Researcher: The binder covers a mostly helical patch on a GNAT family acetyltransferase from Planctomycetota, where acidic side chains mix with nonpolar ones and a loop runs between helices.

The target sequence is MNTQILKMIEPTVEMEQPFWDFCSAFDSPKDIDGIGMMRHAADEGFAKAVELSLLSRTQSNVKPGWVAQTTFWLFNDQNQMLGTIDLRHELNELLFNWGGHVGYAVHPDHRHKGYATFMLNHVLEYARSRSMDRLMISCQEGNIASEKLILNAGGIYENSFFVDEYNKDVRRHWITL

The starting design, a 67-residue minibinder, is MADIEEILDRMFKNFPNSEELKEDFLEELKKNGFPSFRDFFERHGLDVDKIDVEEYGFELIKRLHKD

Structure prediction before any mutation:
């Protein structure tokens, strides 16, 4: 049994090196859901990326057609970043069709330890505190771990949407809050 | 640094003065750590949108992460 103390925080400039360490553990940037943060950090710098993430929590600060979102980072008591999860506050067309309210990634060397569940439970509680009625959460066809996570959280499959970029269906589920 | 130089060779290959750009980027890495790609490109009068910032940023971070 893992006895680590885990915490969810919002992005902060104080955790720059742990953030880069987390990103570097993946084989491809495509494996990091929520990849916009890493791209912004490379483009405009880490401190600016943190600022943009916190500003994005408010709809008036995001580009037309985009939606506000809140980002949380999962850390252990050794200051290692174990995961990231985003909650989009609303669904635009792309998010309704396949992106969903939630995107997350778990450190590849720390999978199968309940961290995805920990993060999702945090986001579900946060979404309830915002009086959201339900969340759309999706997974790519064949992603058994993600689908099990969604179903265990009370997700009910609705339908699939074919995504040309992935050449795969994305399976769409709704969790009633 | 040789792996980083290979990444920069690919990143700058289609720009005029690519060797000068590579040398300047390496010097920035040594002095200031990982730079903002946008700030670097703007200082050289170049358009950052001509490269895949996501892929090159990721490749560089993987090499810089080493110890």
């Amino acid at each position: 049994m893992n006895t680590q103390i885990l915490k969810m925080i919002e992005p902060t400039v104080e955790m720059e090196q742990p953030f880069w360490d987390f990103c570097s553990a993946f084989d491809s940037p495509k494996d990091i859901d929520g990849i916009g943060m890493m791209r912004h950090a490379a483009d405009e710098g880490f401190a600016k990326a943190v600022e943009l993430s916190l500003l994005s929590r408010t709809q008036s600060n995001v580009k037309p057609g985009w939606v506000a979102q809140t980002t949380f980072w999962l850390f252990n008591d050794q200051n290692q970043m174990l995961g990231t999860i985003d909650l989009r506050h609303e669904l635009n067309e792309l998010l309704f069709n396949w992106g969903g309210h939630v995107g997350y990634a778990v450190h590849p060397d720390h999978r199968h330890k309940g961290y995805a569940t920990f993060m999702l439970n945090h986001v579900l509680e946060y979404a309830r505190s915002r009086s959201m009625d339900r969340l759309m959460i999706s997974c790519q066809e064949g992603n058994i771990a993600s689908e099990k996570l969604i179903l265990n959280a009370g997700g009910i499959y609705e339908n699939s949407f074919f995504v040309d970029e992935y050449n795969k269906d994305v399976r769409r589920h709704w969790i009633t809050l | 640094m040789a792996d980083i130089e290979e990444i920069l060779d690919r990143m700058f290959k289609n720009f005029p003065n690519s060797e000068e750009l590579k040398e300047d980027f390496l010097e920035e890495l040594k002095k200031n750590g990982f730079p903002s790609f946008r700030d670097f490109f703007e200082r050289h009068g170049l358009d950052v949108d001509k490269i895949d910032v996501e892929e090159y940023g990721f490749e560089l971070i993987k090499r810089l992460h080493k110890d």

How do they meet?

Modeller: Every structure and outcome here is computed by a structure predictor, and none is measured at the bench. The binder's loop residues F34 and S36, with F37 and R38 on helix 3, meet the target's A42, D43 and E44. Binder helix 4 lies across target residues from W20 to D43.

Researcher: With that design as the baseline, what is the verdict on F37Y?

Modeller: Strongly detrimental, by prediction. The binder's F37 packs against the target's A42, and its backbone hydrogen-bonds to those of A42 and D43. The mutant has no reliable pose. Tyrosine adds only a hydroxyl, so I infer that the ring's surroundings have little tolerance for extra length or polarity.

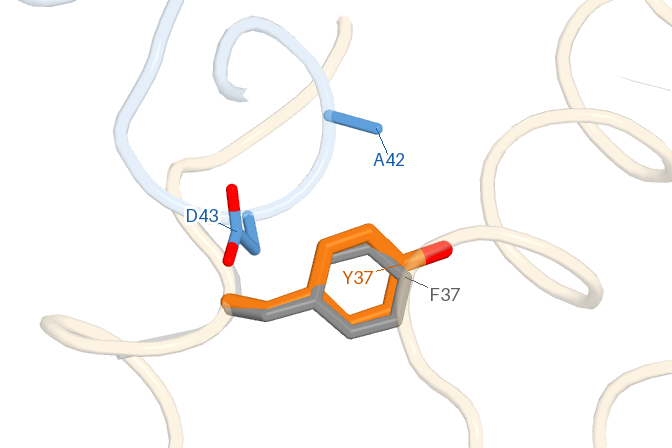
F37Y beside the target's A42 and D43, with the old side chain gray, the new one orange and target residues blue. In every panel, a dashed line is a polar contact in that particular model; the text goes by what most predictions agree on, which may be fewer bonds.

Researcher: Does the I61M mutant bind less well than the baseline?

Modeller: Yes, it is predicted to bind far less well. I61, on helix 4, rests against the target's W20 and S24, while the methionine mutant cannot be placed with confidence. Both residues are nonpolar, so isoleucine's compact, branched shape may be what suits this spot.

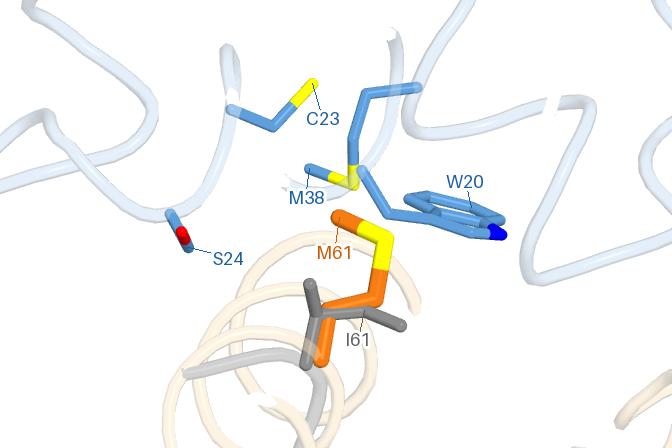
I61M, laid onto the earlier design's pose, with the target's W20, C23, S24 and M38.

Researcher: True or false: F37W/E54Q would outperform the baseline.

Modeller: False, it is expected to underperform badly, and no dependable complex emerges. Tryptophan enlarges the ring at 37. Glutamine removes the charge from E54, which lies on helix 4 against the target's P29, I35 and positively charged R39. Either substitution could be responsible.

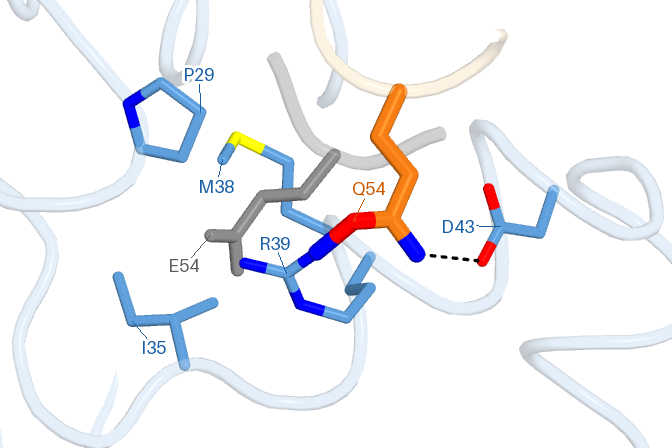
E54Q with the target's P29, I35, M38, R39 and D43.

Researcher: Does F34L/H65K lose or gain affinity?

Modeller: It gains predicted affinity and becomes the baseline. In the binder's loop, F34 packs only on the target's A42, whereas leucine also reaches W20. On helix 4, H65 hydrogen-bonds to the target's D21; lysine forms a salt bridge with that acid and lies against D21 and S24. Meanwhile, the binder's E54 loses its packing on I35, and E55 its packing on P29. Both substitutions make chemical sense, but their contributions cannot be separated.

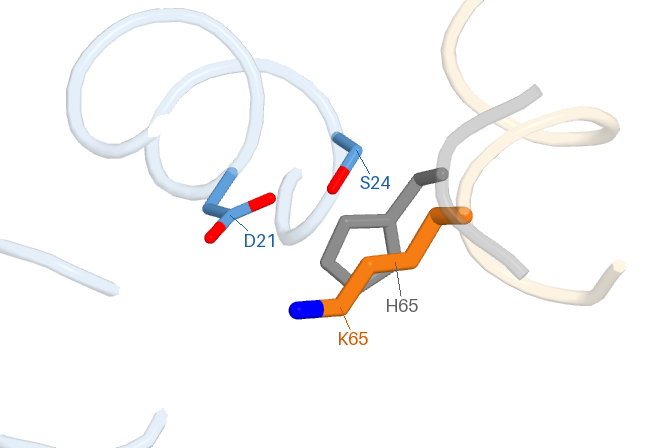
H65K with the target's D21 and S24.

Researcher: Does binding rise after G57A?

Modeller: No, predicted binding stays about flat, so the baseline keeps glycine. This helix 4 position only grazes the target's A42 with either residue. The added methyl group seems to fit without finding anything useful to touch.

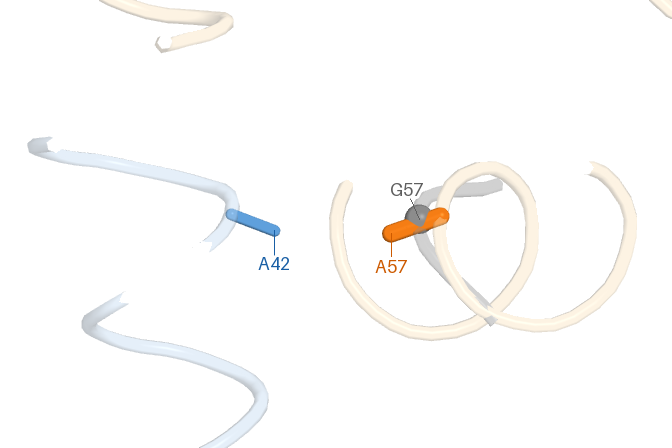
G57A with the target's A42.

Researcher: What is the verdict on L34I/E55A?

Modeller: Heavily detrimental in the prediction, with no trustworthy pose. The binder's L34 packs on the target's W20 and A42, and isoleucine branches closer to the backbone, which could spoil that fit. E55, on helix 4, only brushes the target's P29, but alanine also removes a charge, so I cannot pin the loss on position 34.

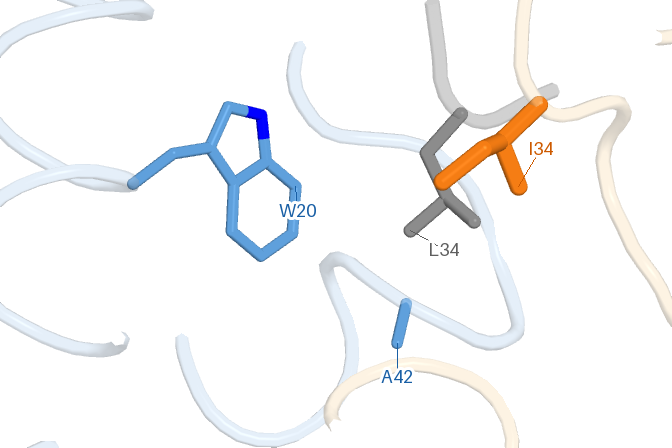
L34I with the target's W20 and A42.

Researcher: Does K62R bind less well than the baseline?

Modeller: Yes, its computed binding is weaker. K62, on helix 4, hydrogen-bonds to the backbone of the target's S24 and F26 and packs against S24. Arginine keeps those contacts and the positive charge, so the contacts do not explain the drop.

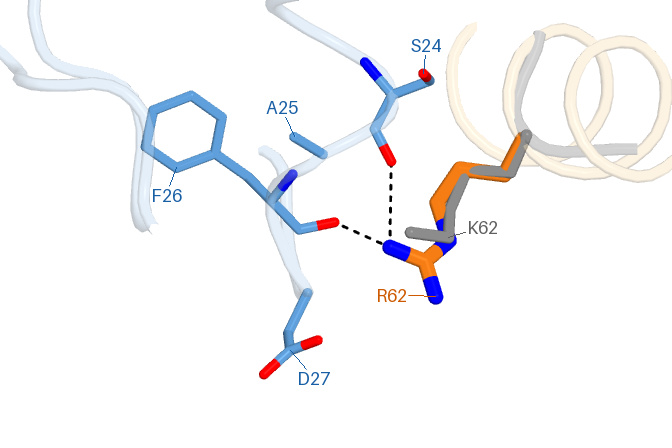
K62R with the target's S24, A25, F26 and D27.

Researcher: True or false: F37L would outperform the baseline.

Modeller: False, it is predicted to fall far short, with no settled binding mode. The hydrogen bonds from the binder's F37 to the target's A42 and D43 use its backbone, which leucine shares. I infer that the phenyl ring helps hold this part of helix 3 in position, and that a smaller nonpolar group cannot do the same.

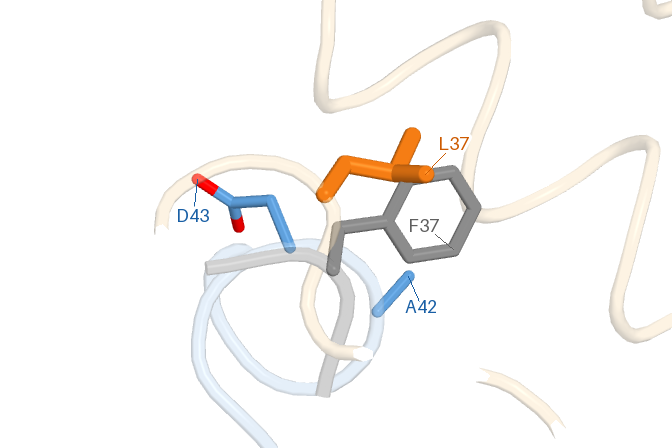
F37L with the target's A42 and D43.

Researcher: Does L34Q/K65T lose or gain affinity?

Modeller: It loses a great deal of predicted affinity. Polar glutamine at binder position 34 gives up leucine's packing on the target's W20 and hardly reaches A42. Threonine at 65 still lies against the target's D21 and S24 but, being uncharged, cannot keep the salt bridge. The mutant gives up both nonpolar packing and a charge pair, and either may matter.

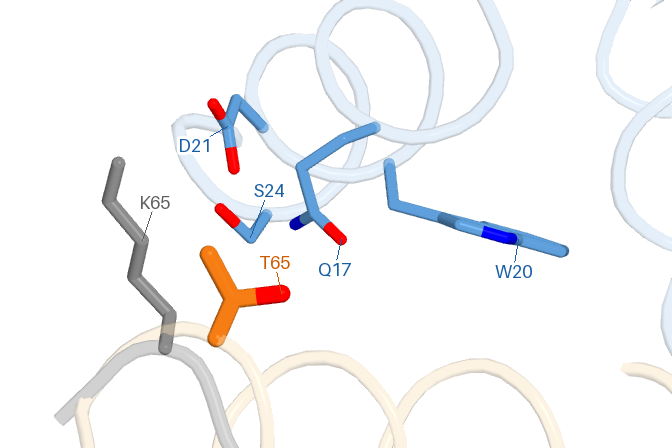
K65T with the target's Q17, W20, D21 and S24.

Researcher: Does binding rise after P35A/E54R?

Modeller: No, modelled binding falls sharply and the placement becomes uncertain. The binder's P35 scarcely contacts the target's A42, though proline may stiffen the loop that carries L34. E54 lies against the target's P29 and R39, so arginine would put like charges together. A looser loop and repulsion are both plausible causes.

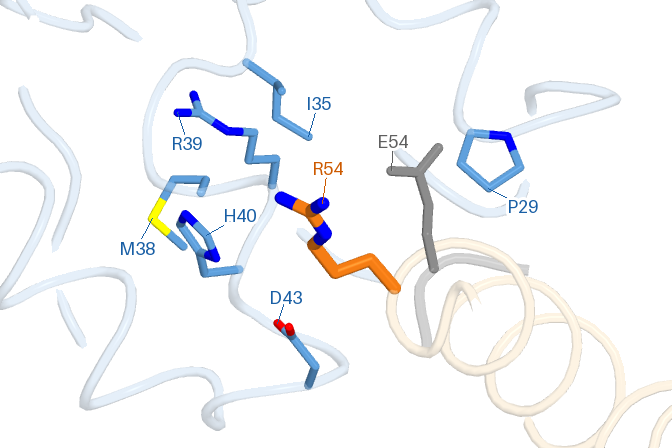
E54R with the target's P29, I35, M38, R39, H40 and D43.

Researcher: What is the verdict on K62N?

Modeller: Severely detrimental, as computed, and no convincing pose remains. Asparagine can donate hydrogen bonds, but it is neutral and probably too short to reach the backbone of the target's S24 and F26 as lysine does. Since arginine costs less, length and charge appear to help, with lysine suiting the site best.

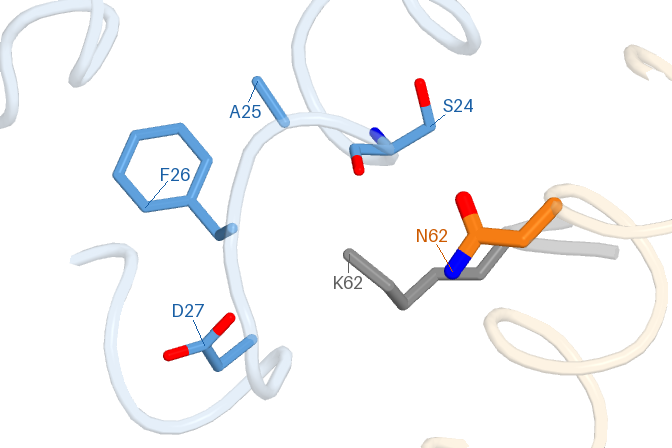
K62N with the target's S24, A25, F26 and D27.

Researcher: Does E54R/K65E bind less well than the baseline?

Modeller: Yes, far less well by prediction, with no reliable arrangement of the chains. Both binder charges are reversed: arginine at 54 would face the target's R39, and glutamate at 65 would face D21, lysine's salt-bridge partner. Repulsion is a reasonable inference, though neither site is tested alone.

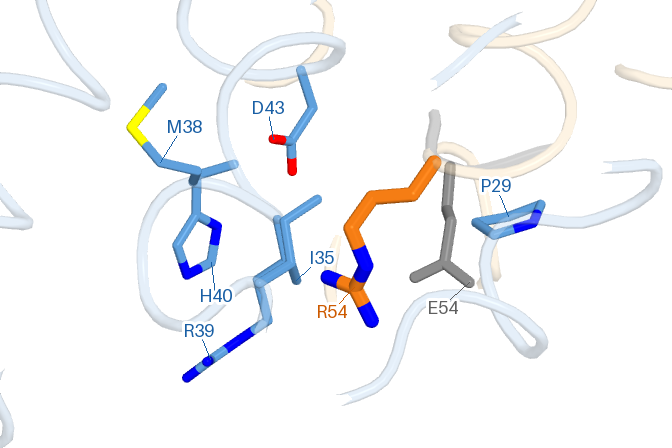
E54R with the target's P29, I35, M38, R39, H40 and D43.

Researcher: True or false: L34F/F37V would outperform the baseline.

Modeller: False, it is expected to do much worse, and its pose is unresolved. Binder position 34 returns to phenylalanine, which in the starting design packs on the target's A42 but not W20. Valine removes the ring at 37, beside the backbone bonds to A42 and D43. The other results at 37 make valine the likelier cause, but this pair does not isolate it.

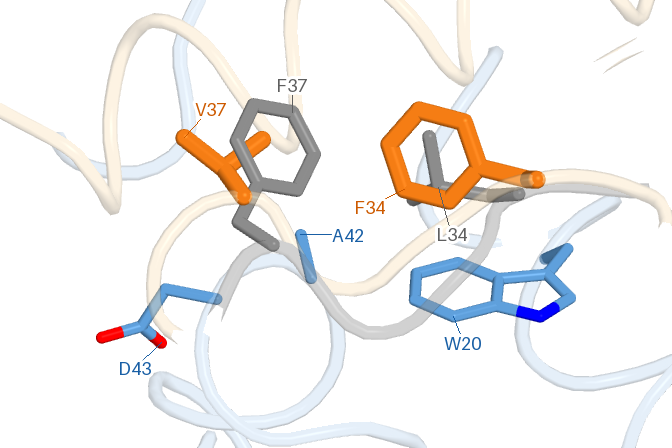
F37V and L34F with the target's W20, A42 and D43.

Researcher: Does F58W lose or gain affinity?

Modeller: It suffers a large predicted loss. F58, on helix 4, nestles against the target's loop residues F26, D27 and S28 and the adjoining P29. With tryptophan there is no confident placement, perhaps because the double ring is too bulky for that space.

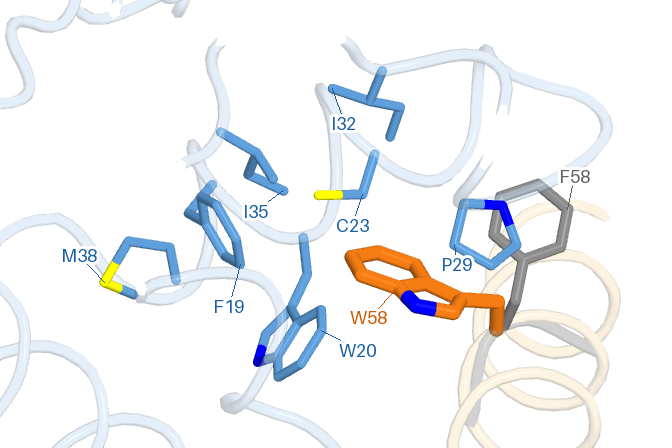
F58W with the target's F19, W20, C23, P29, I32, I35 and M38.

Researcher: Does binding rise after F58Y?

Modeller: No, it drops steeply in the prediction, again without a credible pose. Tyrosine keeps the ring that lies against the target's F26 to P29 but adds a polar tip. Together with tryptophan, this suggests a snug site that accepts neither added size nor a polar group.

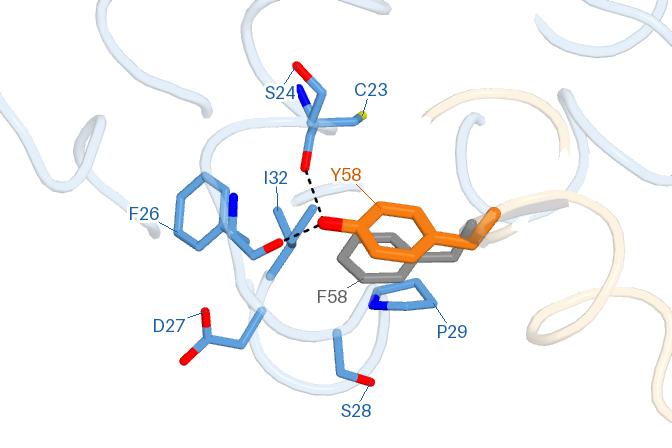
F58Y with the target's C23, S24, F26, D27, S28, P29 and I32.

Researcher: What is the verdict on R63A?

Modeller: Beneficial, by prediction, and it becomes the baseline. Neither arginine nor alanine at this helix 4 position makes steady contact with the target. Elsewhere, the binder's E54 regains its packing on the target's I35 and forms a salt bridge with R39. Alanine favors helices and might subtly reposition this one, but the contacts do not reveal how the effect travels.

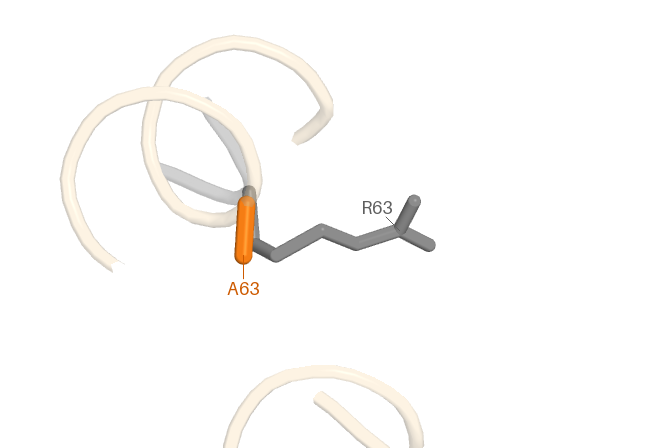
R63A, with no target residue close enough to be drawn.

Researcher: Which design comes out best overall?

Modeller: The one carrying F34L/R63A/H65K. It has a confidently modelled interface and is predicted to bind far better than the starting design.

Its sequence is MADIEEILDRMFKNFPNSEELKEDFLEELKKNGLPSFRDFFERHGLDVDKIDVEEYGFELIKALKKD

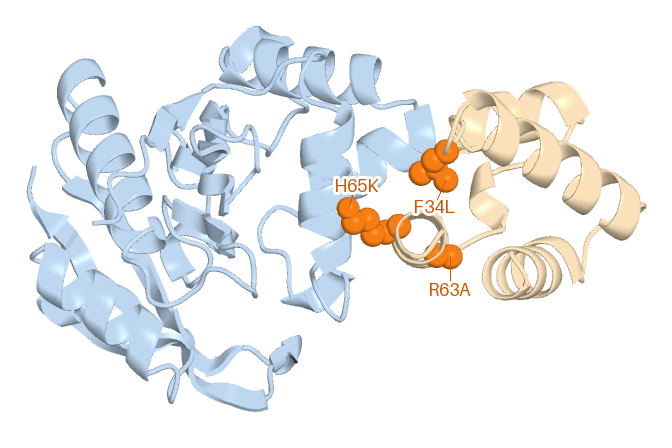
The whole final complex, with the target pale blue, the binder pale orange and the side chains that differ from the start as orange spheres.

Researcher: What does this target want from a binder?

Modeller: The predictions favor closely fitted nonpolar side chains: binder F58 against the target's F26 to P29, I61 against W20, C23 and S24, and L34 against W20 and A42. They favor phenylalanine at 37, within a stretch where binder S36, F37 and R38 hydrogen-bond to the target's backbone at D43. The binder's V53 and the salt bridge from R38 to D43 also sit at this end, though neither is varied.

Around that packing, they favor matched polar partners: binder K62 for the backbone of the target's S24 and F26, K65 for D21, and E54 for R39. Alanine is preferred to arginine at 63, away from the contact surface, and offers no advantage over glycine at 57. The evidence for 34, 54 and 65 comes only from paired substitutions, so it is less certain.

The predictions argue against larger or more polar rings at 37 and 58, aliphatic replacements at 37, methionine at 61, arginine or asparagine at 62, and charges that match those of the target's D21 or R39. On this surface, even a conservative substitution can cost the whole modelled pose.